# Side-chain changes in a minibinder against a Neptuniibacter glycoside hydrolase

The target is a glycoside hydrolase from Neptuniibacter, possibly a single domain of it.

Target sequence: MWRHALLTVYLVIFLYGCSSTSTQDNGISNNLILQSSSPITQALLRQHQVWRGTPYRLGGNSKNGIDCSGFTQVTFTERFHTQLRRTTKDQVTQGKPVSKSMLQPGDLVFFKTGGKKVRHVGIYLEDGVFLHASTSRGVTLSRLDNPYWRQHYWTARRIPISRW

Starting minibinder: SAYEAFKQRMQDKRFRRQFNDYIQAGNYAEARRLLQQNGFRGERLQELLSFFDQNPDMLDQFAHMDIADRLGNSDEYYY

Backbone model:
């Protein structure tokens, strides 16, 4: 009983984060990135604060559940007045290709995560950190040098952003 | 290791889907119960759960395998 309650409470608290404390996902603190001079990074951190913990749902596009390309689409509409296409398949053809060493805030980062069929997309911030809808944890921050994401890294795209 | 045993158990598509559905729904108590029913008990279970707490991105690997199985051959379902 108590051990089950502790595990459940621990995971729930970790997923929701306290509203009065710094956001921490995968050991990544928003406070460190909030010192960034990039307006794009600051907008993405605000997007993370609003959407964090939103569950993953294939085909979803709302706070009740969202998938990876749905989250990038909503984010670009809400923060950058820029329309992305709906699917990862289409988003990977938008904008200009970017090498991994030349990533800048706002670049889309793409991964091949399920053999030949499954793709994943996130939005690069800085310092190797990207914002995405994780299939297991919902909207969160992750690191590109994490072994899983590093192994599955595919390509990146720079989307023209008006007025940023 | 407990994680290697878990990886082997996750080759079973029915078990993997059931586990992933619990995780995606936030039903961690049910996910834990499913592990217990499939041989992960005592220190072995605690080792596995601690690994997931310290490596949450590793669960995405299995969710993506399950998505691939559900999507079949259609490119229209890549999200």
């Amino acid at each position: 009983m108590w051990r089950h309650a502790l595990l459940t409470v621990y995971l729930v608290i970790f997923l929701y984060g306290c509203s009065s404390t710094s956001t921490q996902d995968n050991g990544i603190s928003n406070n460190l990135i909030l010192q960034s001079s990039s307006p794009i990074t600051q907008a993405l951190l605000r997007q993370h604060q609003v959407w964090r913990g939103t569950p993953y749902r294939l085909g979803g596009n709302s706070k009740n559940g969202i998938d990876c390309s749905g989250f990038t689409q909503v984010t670009f509409t809400e923060r950058f007045h820029t329309q992305l296409r709906r699917t990862t398949k289409d988003q990977v053809t938008q904008g200009k290709p970017v090498s991994k060493s030349m990533l800048q805030p706002g670049d889309l980062v793409f991964f091949k995560t399920g053999g030949k069929k499954v793709r994943h997309v996130g939005i690069y911030l800085e310092d190797g950190v990207f914002l995405h809808a994780s299939t297991s944890r919902g909207v969160t921050l992750s690191r590109l040098d994490n072994p899983y994401w590093r192994q599955h890294y595919w390509t990146a795209r720079r989307i023209p952003i008006s007025r940023w | 290791s407990a994680y290697e045993a878990f990886k082997q158990r996750m080759q079973d598509k029915r078990f993997r889907r059931q586990f992933n559905d619990y995780i995606q729904a936030g039903n961690y108590a049910e996910a834990r119960r499913l592990l217990q029913q499939n041989g992960f008990r005592g220190e072995r279970l605690q080792e596995l759960l601690s690994f997931f707490d310290q490596n949450p991105d590793m669960l995405d690997q299995f969710a993506h395998m399950d998505i691939a199985d559900r999507l079949g051959n259609s490119d229209e379902y890549y999200y």

Every structure and every effect on binding described here is predicted by computation, not measured.

## Step 1: Y77F

Y77F removes the hydroxyl from a tyrosine in the binder's C-terminal loop. The starting design has no reliable placement on the target, so Y77 has no known partners. Predicted binding stays about the same. The variant cannot be placed with confidence either, and the starting design remains the parent, the design on which the next change is made.

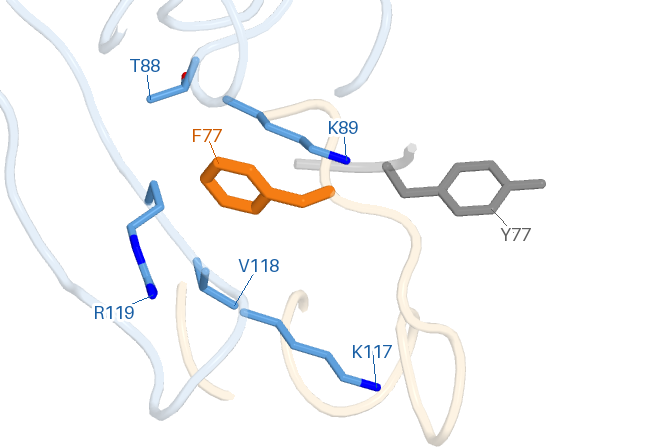
Y77F near target T88, K89, K117, V118 and R119, with the old side chain in gray, the new one in orange and target residues in blue. The close-ups each come from a single predicted structure, whose polar contacts are dashed; the text goes by what most predictions agree on, which may be fewer bonds.

## Step 2: Y28F

The same substitution is made at Y28 in binder helix 3, whose contacts are likewise undefined. Predicted binding is stronger, and Y28F is carried forward. The binder now has a credible pose, with F28 against target Y16. That residue lies in a hydrophobic stretch near the target's N terminus, which may suit a ring without a polar hydroxyl.

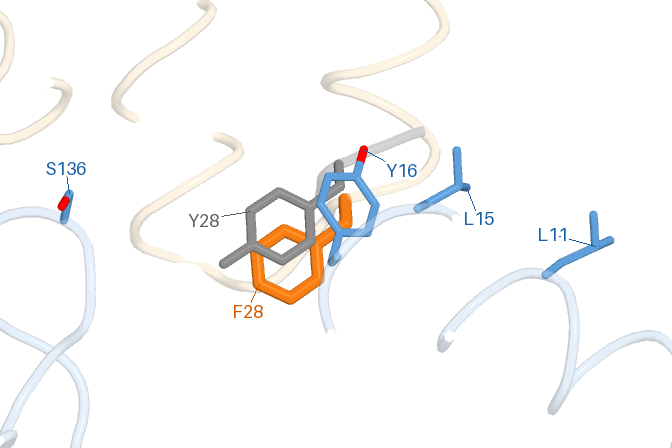
Y28F with target L11, L15, Y16 and S136.

## Step 3: D75E

Binder D75, in the C-terminal loop, forms a salt bridge with target K117, and D75E lengthens it while keeping the charge. The change leaves predicted binding essentially level and is not kept. E75 finds no lasting partner. Binder L71 lets go of target K117, and Y77 of both K89 and K117, while binder Y78 settles against these lysines and makes a backbone-to-backbone hydrogen bond with target T88. The losses and gains plausibly cancel.

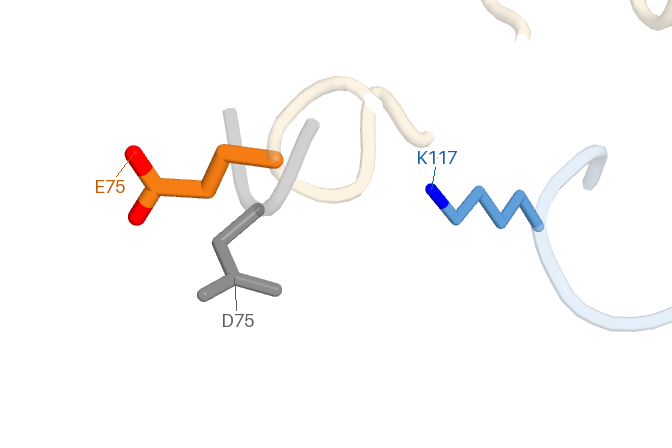
D75E beside target K117.

## Step 4: A63G

A63G takes away a methyl group in binder helix 5 that rests against target T135. Predicted binding becomes much stronger, and this variant is the new parent. G63 only grazes T135, but binder D60 gains a backbone hydrogen bond to that threonine, and binder I67 meets target L58. Binder H64 loses its hydrogen bond to T135, and L71 its contact with target K117. Glycine usually destabilizes a helix, so the likely compensation is that the helix seats better against the T135 loop with the methyl gone.

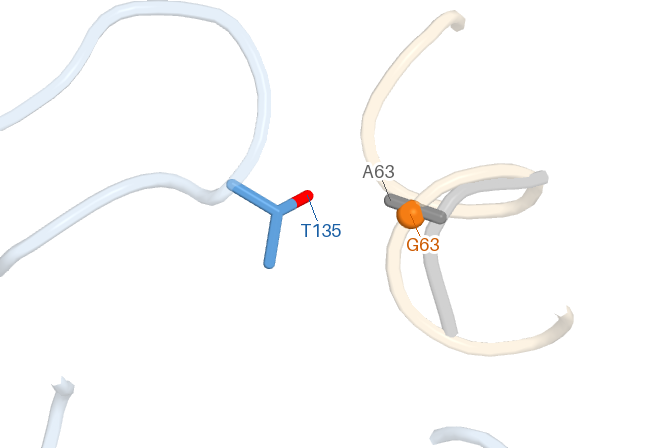
A63G beside target T135.

## Step 5: H64S

Next along helix 5, binder H64 lies against target T113, V118, T135, Y148 and W149 and hydrogen-bonds to Y148. With H64S, predicted binding is weaker, so histidine stays. Serine touches and hydrogen-bonds to T113 alone. Binder M58 picks up target Y148, and binder D60 trades a bond to the target's S136 backbone for one to that of T135. These adjustments apparently cannot replace a ring that both fills a partly aromatic pocket and offers polar atoms.

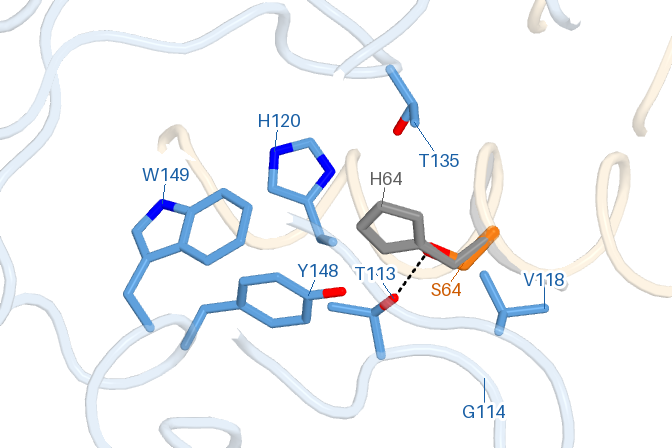
H64S among target T113, V118, H120, T135, Y148 and W149.

## Step 6: A29L

A29L enlarges a residue in binder helix 3 that has no consistent contact with the target. No real difference in predicted binding follows, and the parent is retained. The leucine does reach target T8, but this contact away from the main site seems to add little.

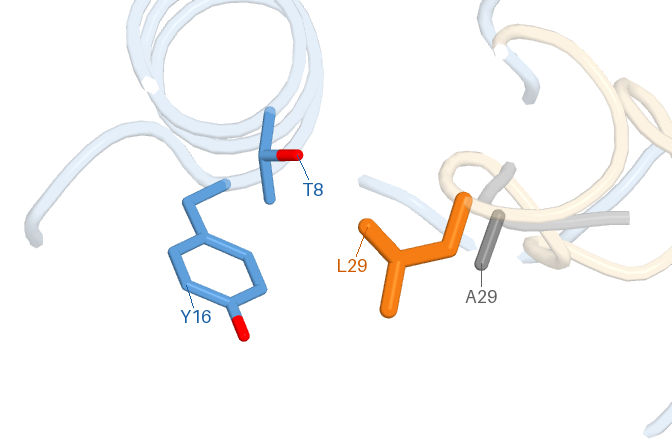
A29L with target T8 and Y16.

## Step 7: E76D

In the C-terminal loop, binder E76 forms a salt bridge with target K89, and E76D shortens its reach. Predicted binding holds roughly steady, and the change is set aside. D76 only brushes K89, the pose shifts, and binder Y78 comes to lie against that lysine. As in step 3, the loop appears able to exchange a salt bridge for aromatic packing.

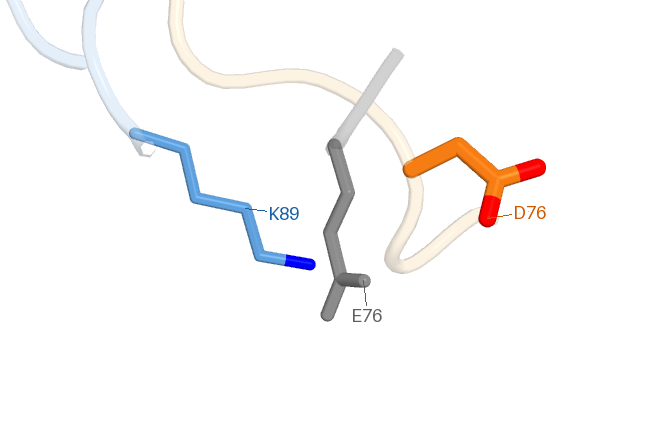
E76D beside target K89.

## Step 8: L59H

L59H puts a polar ring in binder helix 5, where the leucine makes only glancing contact with target S136. Predicted binding is far weaker, and the parent keeps L59. The variant has no dependable pose. So light a contact does not explain the loss, and leucine may instead support the binder's own packing.

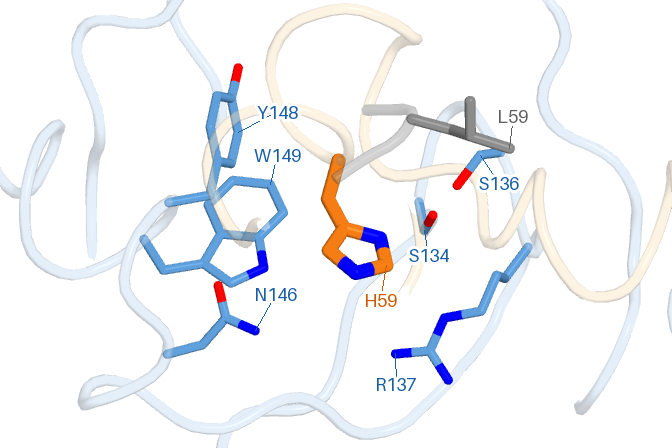
L59H laid onto the parent's pose, near target S134, S136, R137, N146, Y148 and W149.

## Step 9: D60Y

Binder D60, also in helix 5, hydrogen-bonds to target S134 and S136, including the S136 backbone, and uses its own backbone to bond to T135. It also lies against target Y148 and W149. D60Y makes predicted binding much weaker and is discarded. No convincing pose remains. A compact carboxylate can accept bonds from hydroxyls and backbone amides at once, whereas tyrosine probably breaks this network and crowds the site.

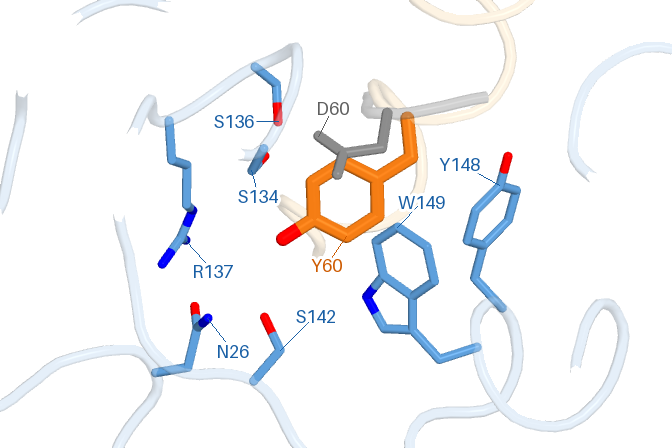
D60Y among target S134, S136, R137, S142, Y148 and W149.

## Step 10: D57L

D57L swaps a helix 5 carboxylate for a hydrophobic group of similar size. Binder D57 forms a salt bridge with target R137, hydrogen-bonds to S142 and W149, and rests against N146 and W149. The result is far weaker predicted binding, and the aspartate stays. The binder again loses its defined placement, presumably because leucine supplies neither the charge nor the acceptors that these polar groups favor.

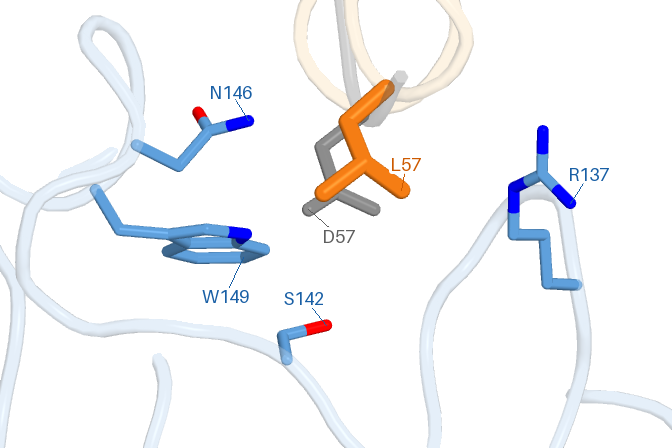
D57L with target R137, S142, N146 and W149.

## Step 11: N20T

N20, in binder helix 2, has no persistent target partner. Replacing it with threonine gives stronger predicted binding, and N20T joins Y28F and A63G in the parent. T20 has no such partner either, although the distant binder Y78 gains contact with target K89. The contacts offer no direct explanation, and an effect on the binder's shape is only a possibility.

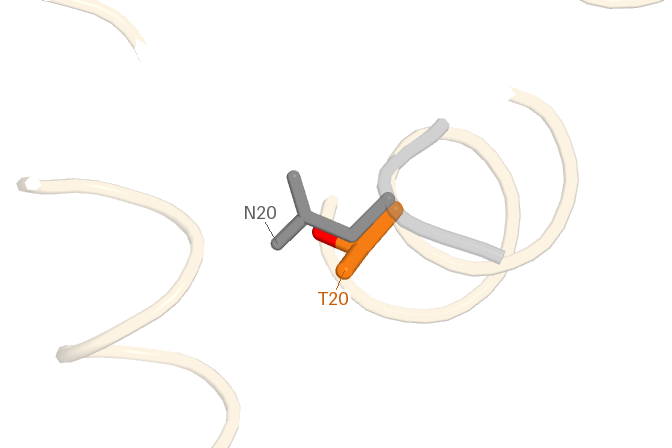
N20T, with no target residue close enough to be drawn.

## Step 12: D57K

In the current parent, binder D57 hydrogen-bonds to target S142 and N146 and lies against N146 and W149. D57K reverses its charge. Predicted binding is weaker by a wide margin, and the change is dropped. The lysine variant cannot be placed reliably. Together with D57L, this suggests that the site near target R137 favors a short, acidic hydrogen-bond acceptor, which neither replacement provides.

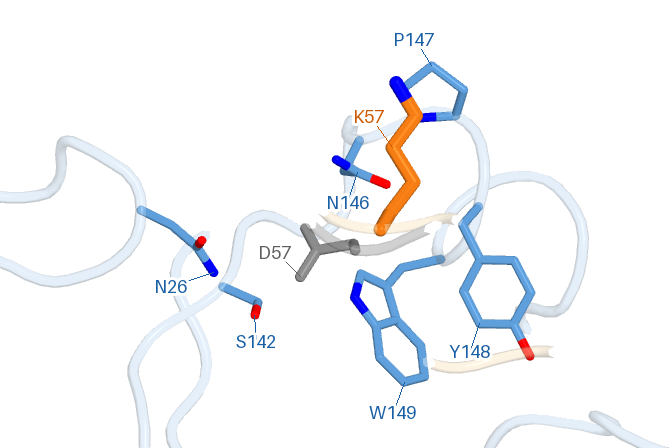
D57K laid onto the parent's pose, near target S142, N146, P147, Y148 and W149.

## Step 13: L59F

L59F places a nonpolar ring where binder L59 just skims target S136. Much weaker binding is predicted, so leucine is retained. F59 only grazes target T135 and S136. Binder D60 gains hydrogen bonds to T135, and binder Y77 replaces Y78 on target K117, none of which accounts for the loss. Since histidine and phenylalanine both fare poorly, ring shape or bulk is a likelier cause than polarity alone.

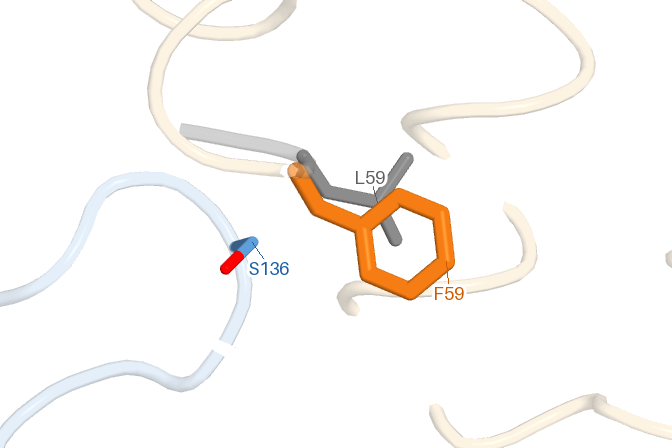
L59F beside target S136.

## Step 14: Y77F

Y77F returns, now in a parent with a defined pose, where Y77 makes no regular target contact. Predicted binding is again about unchanged, and the tyrosine stays. F77 lies against target K89, K117 and R119, exactly the contacts that binder Y78 gives up, while binder L49 meets target L15. One ring seems simply to stand in for another along these long basic side chains.

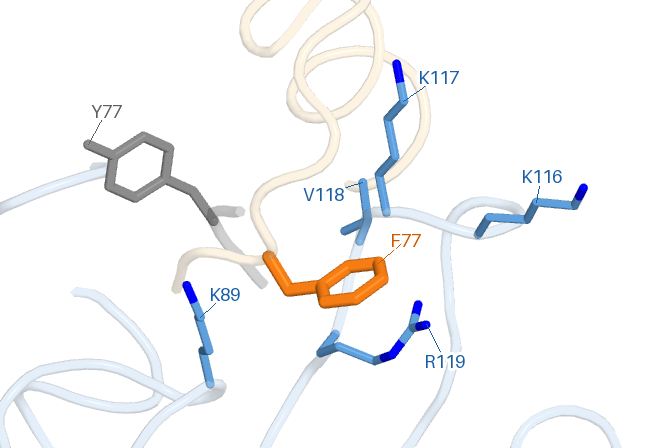
Y77F with the old binder laid onto the new pose, near target K89, K116, K117, V118 and R119.

## Step 15: Q8E

Q8E adds a negative charge in binder helix 1, at a position with no stable target contact. The effect on predicted binding is negligible, and the parent stands. The pose shifts and binder F28 meets target F14, but E8 remains unpaired, which probably explains why its charge matters little.

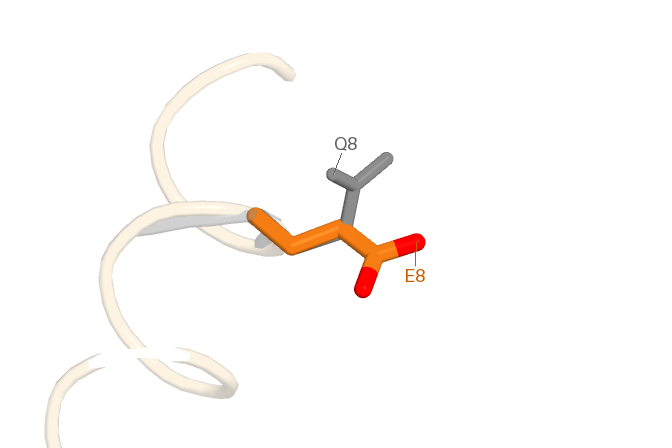
Q8E with the old binder laid onto the new pose and no target residue close enough to be drawn.

## Step 16: N73D

N73D makes a residue of the binder's C-terminal loop acidic, where the asparagine lightly touches target K117. Predicted binding scarcely moves, and the change is not adopted. D73 bonds to K117 through its backbone, without forming a salt bridge. The pose shifts, and binder Y77 takes over target K89 and K117 from Y78, apparently another even exchange.

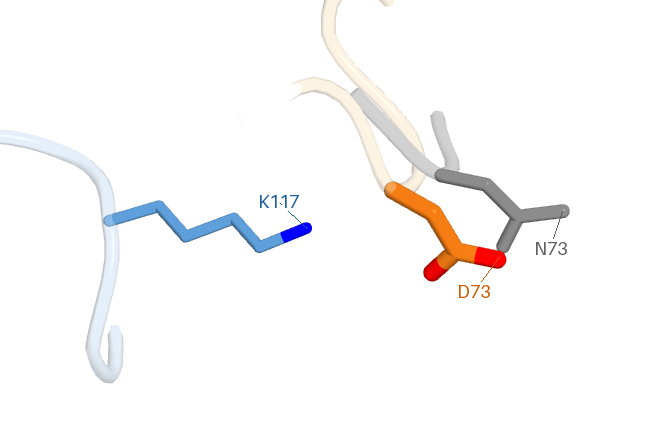
N73D with the old binder laid onto the new pose, beside target K117.

## The design with N20T + Y28F + A63G

The best design is the parent from step 11. It has a confidently modelled interface and much stronger predicted binding than the start.

Final sequence: SAYEAFKQRMQDKRFRRQFTDYIQAGNFAEARRLLQQNGFRGERLQELLSFFDQNPDMLDQFGHMDIADRLGNSDEYYY

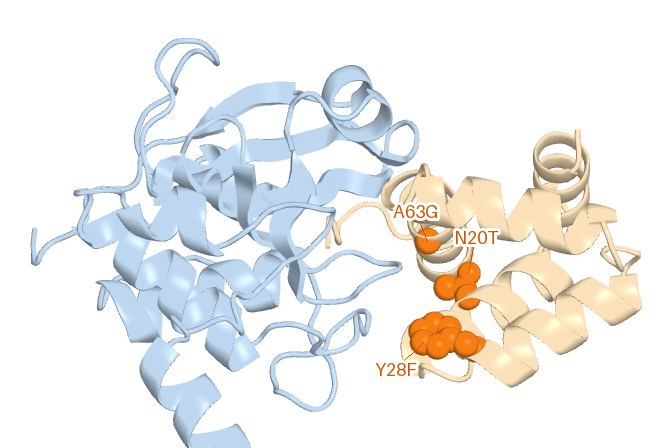
The final complex, with the target in pale blue, the binder in pale orange and the changes N20T + Y28F + A63G as orange spheres.

## What the predictions favor against this target

Binder helix 5 carries the interface. The predictions favor aspartate at 57, facing target S142, N146 and W149, and at 60, bonding to the target's S134–S136 loop. They favor histidine at 64, which sits among target T113, V118, T135, Y148 and W149 and finally hydrogen-bonds to H120 and Y148. Glycine is preferred to alanine at 63, and leucine to either ring at 59. Outside this helix, F28 and T20 are favored, although neither belongs to the final interface.

Other contacts are modelled but were never changed. Binder I67 supplies hydrophobic packing against target Y56, L58 and V118. Binder I23, Q24, P56, Q61 and R70 meet target S136, Y56, R137, Y148 and L58, respectively. In the C-terminal loop, binder G72 bonds to target K117, Y78 holds T88 and the basic K89, K117 and R119, and Y79 covers L58, G59 and D67.

Conservative changes in that loop rearrange contacts without predicted gain. The changes to avoid are a hydrophobic or positive residue at binder position 57, a ring at 59, a bulky aromatic at 60 and a small side chain at 64.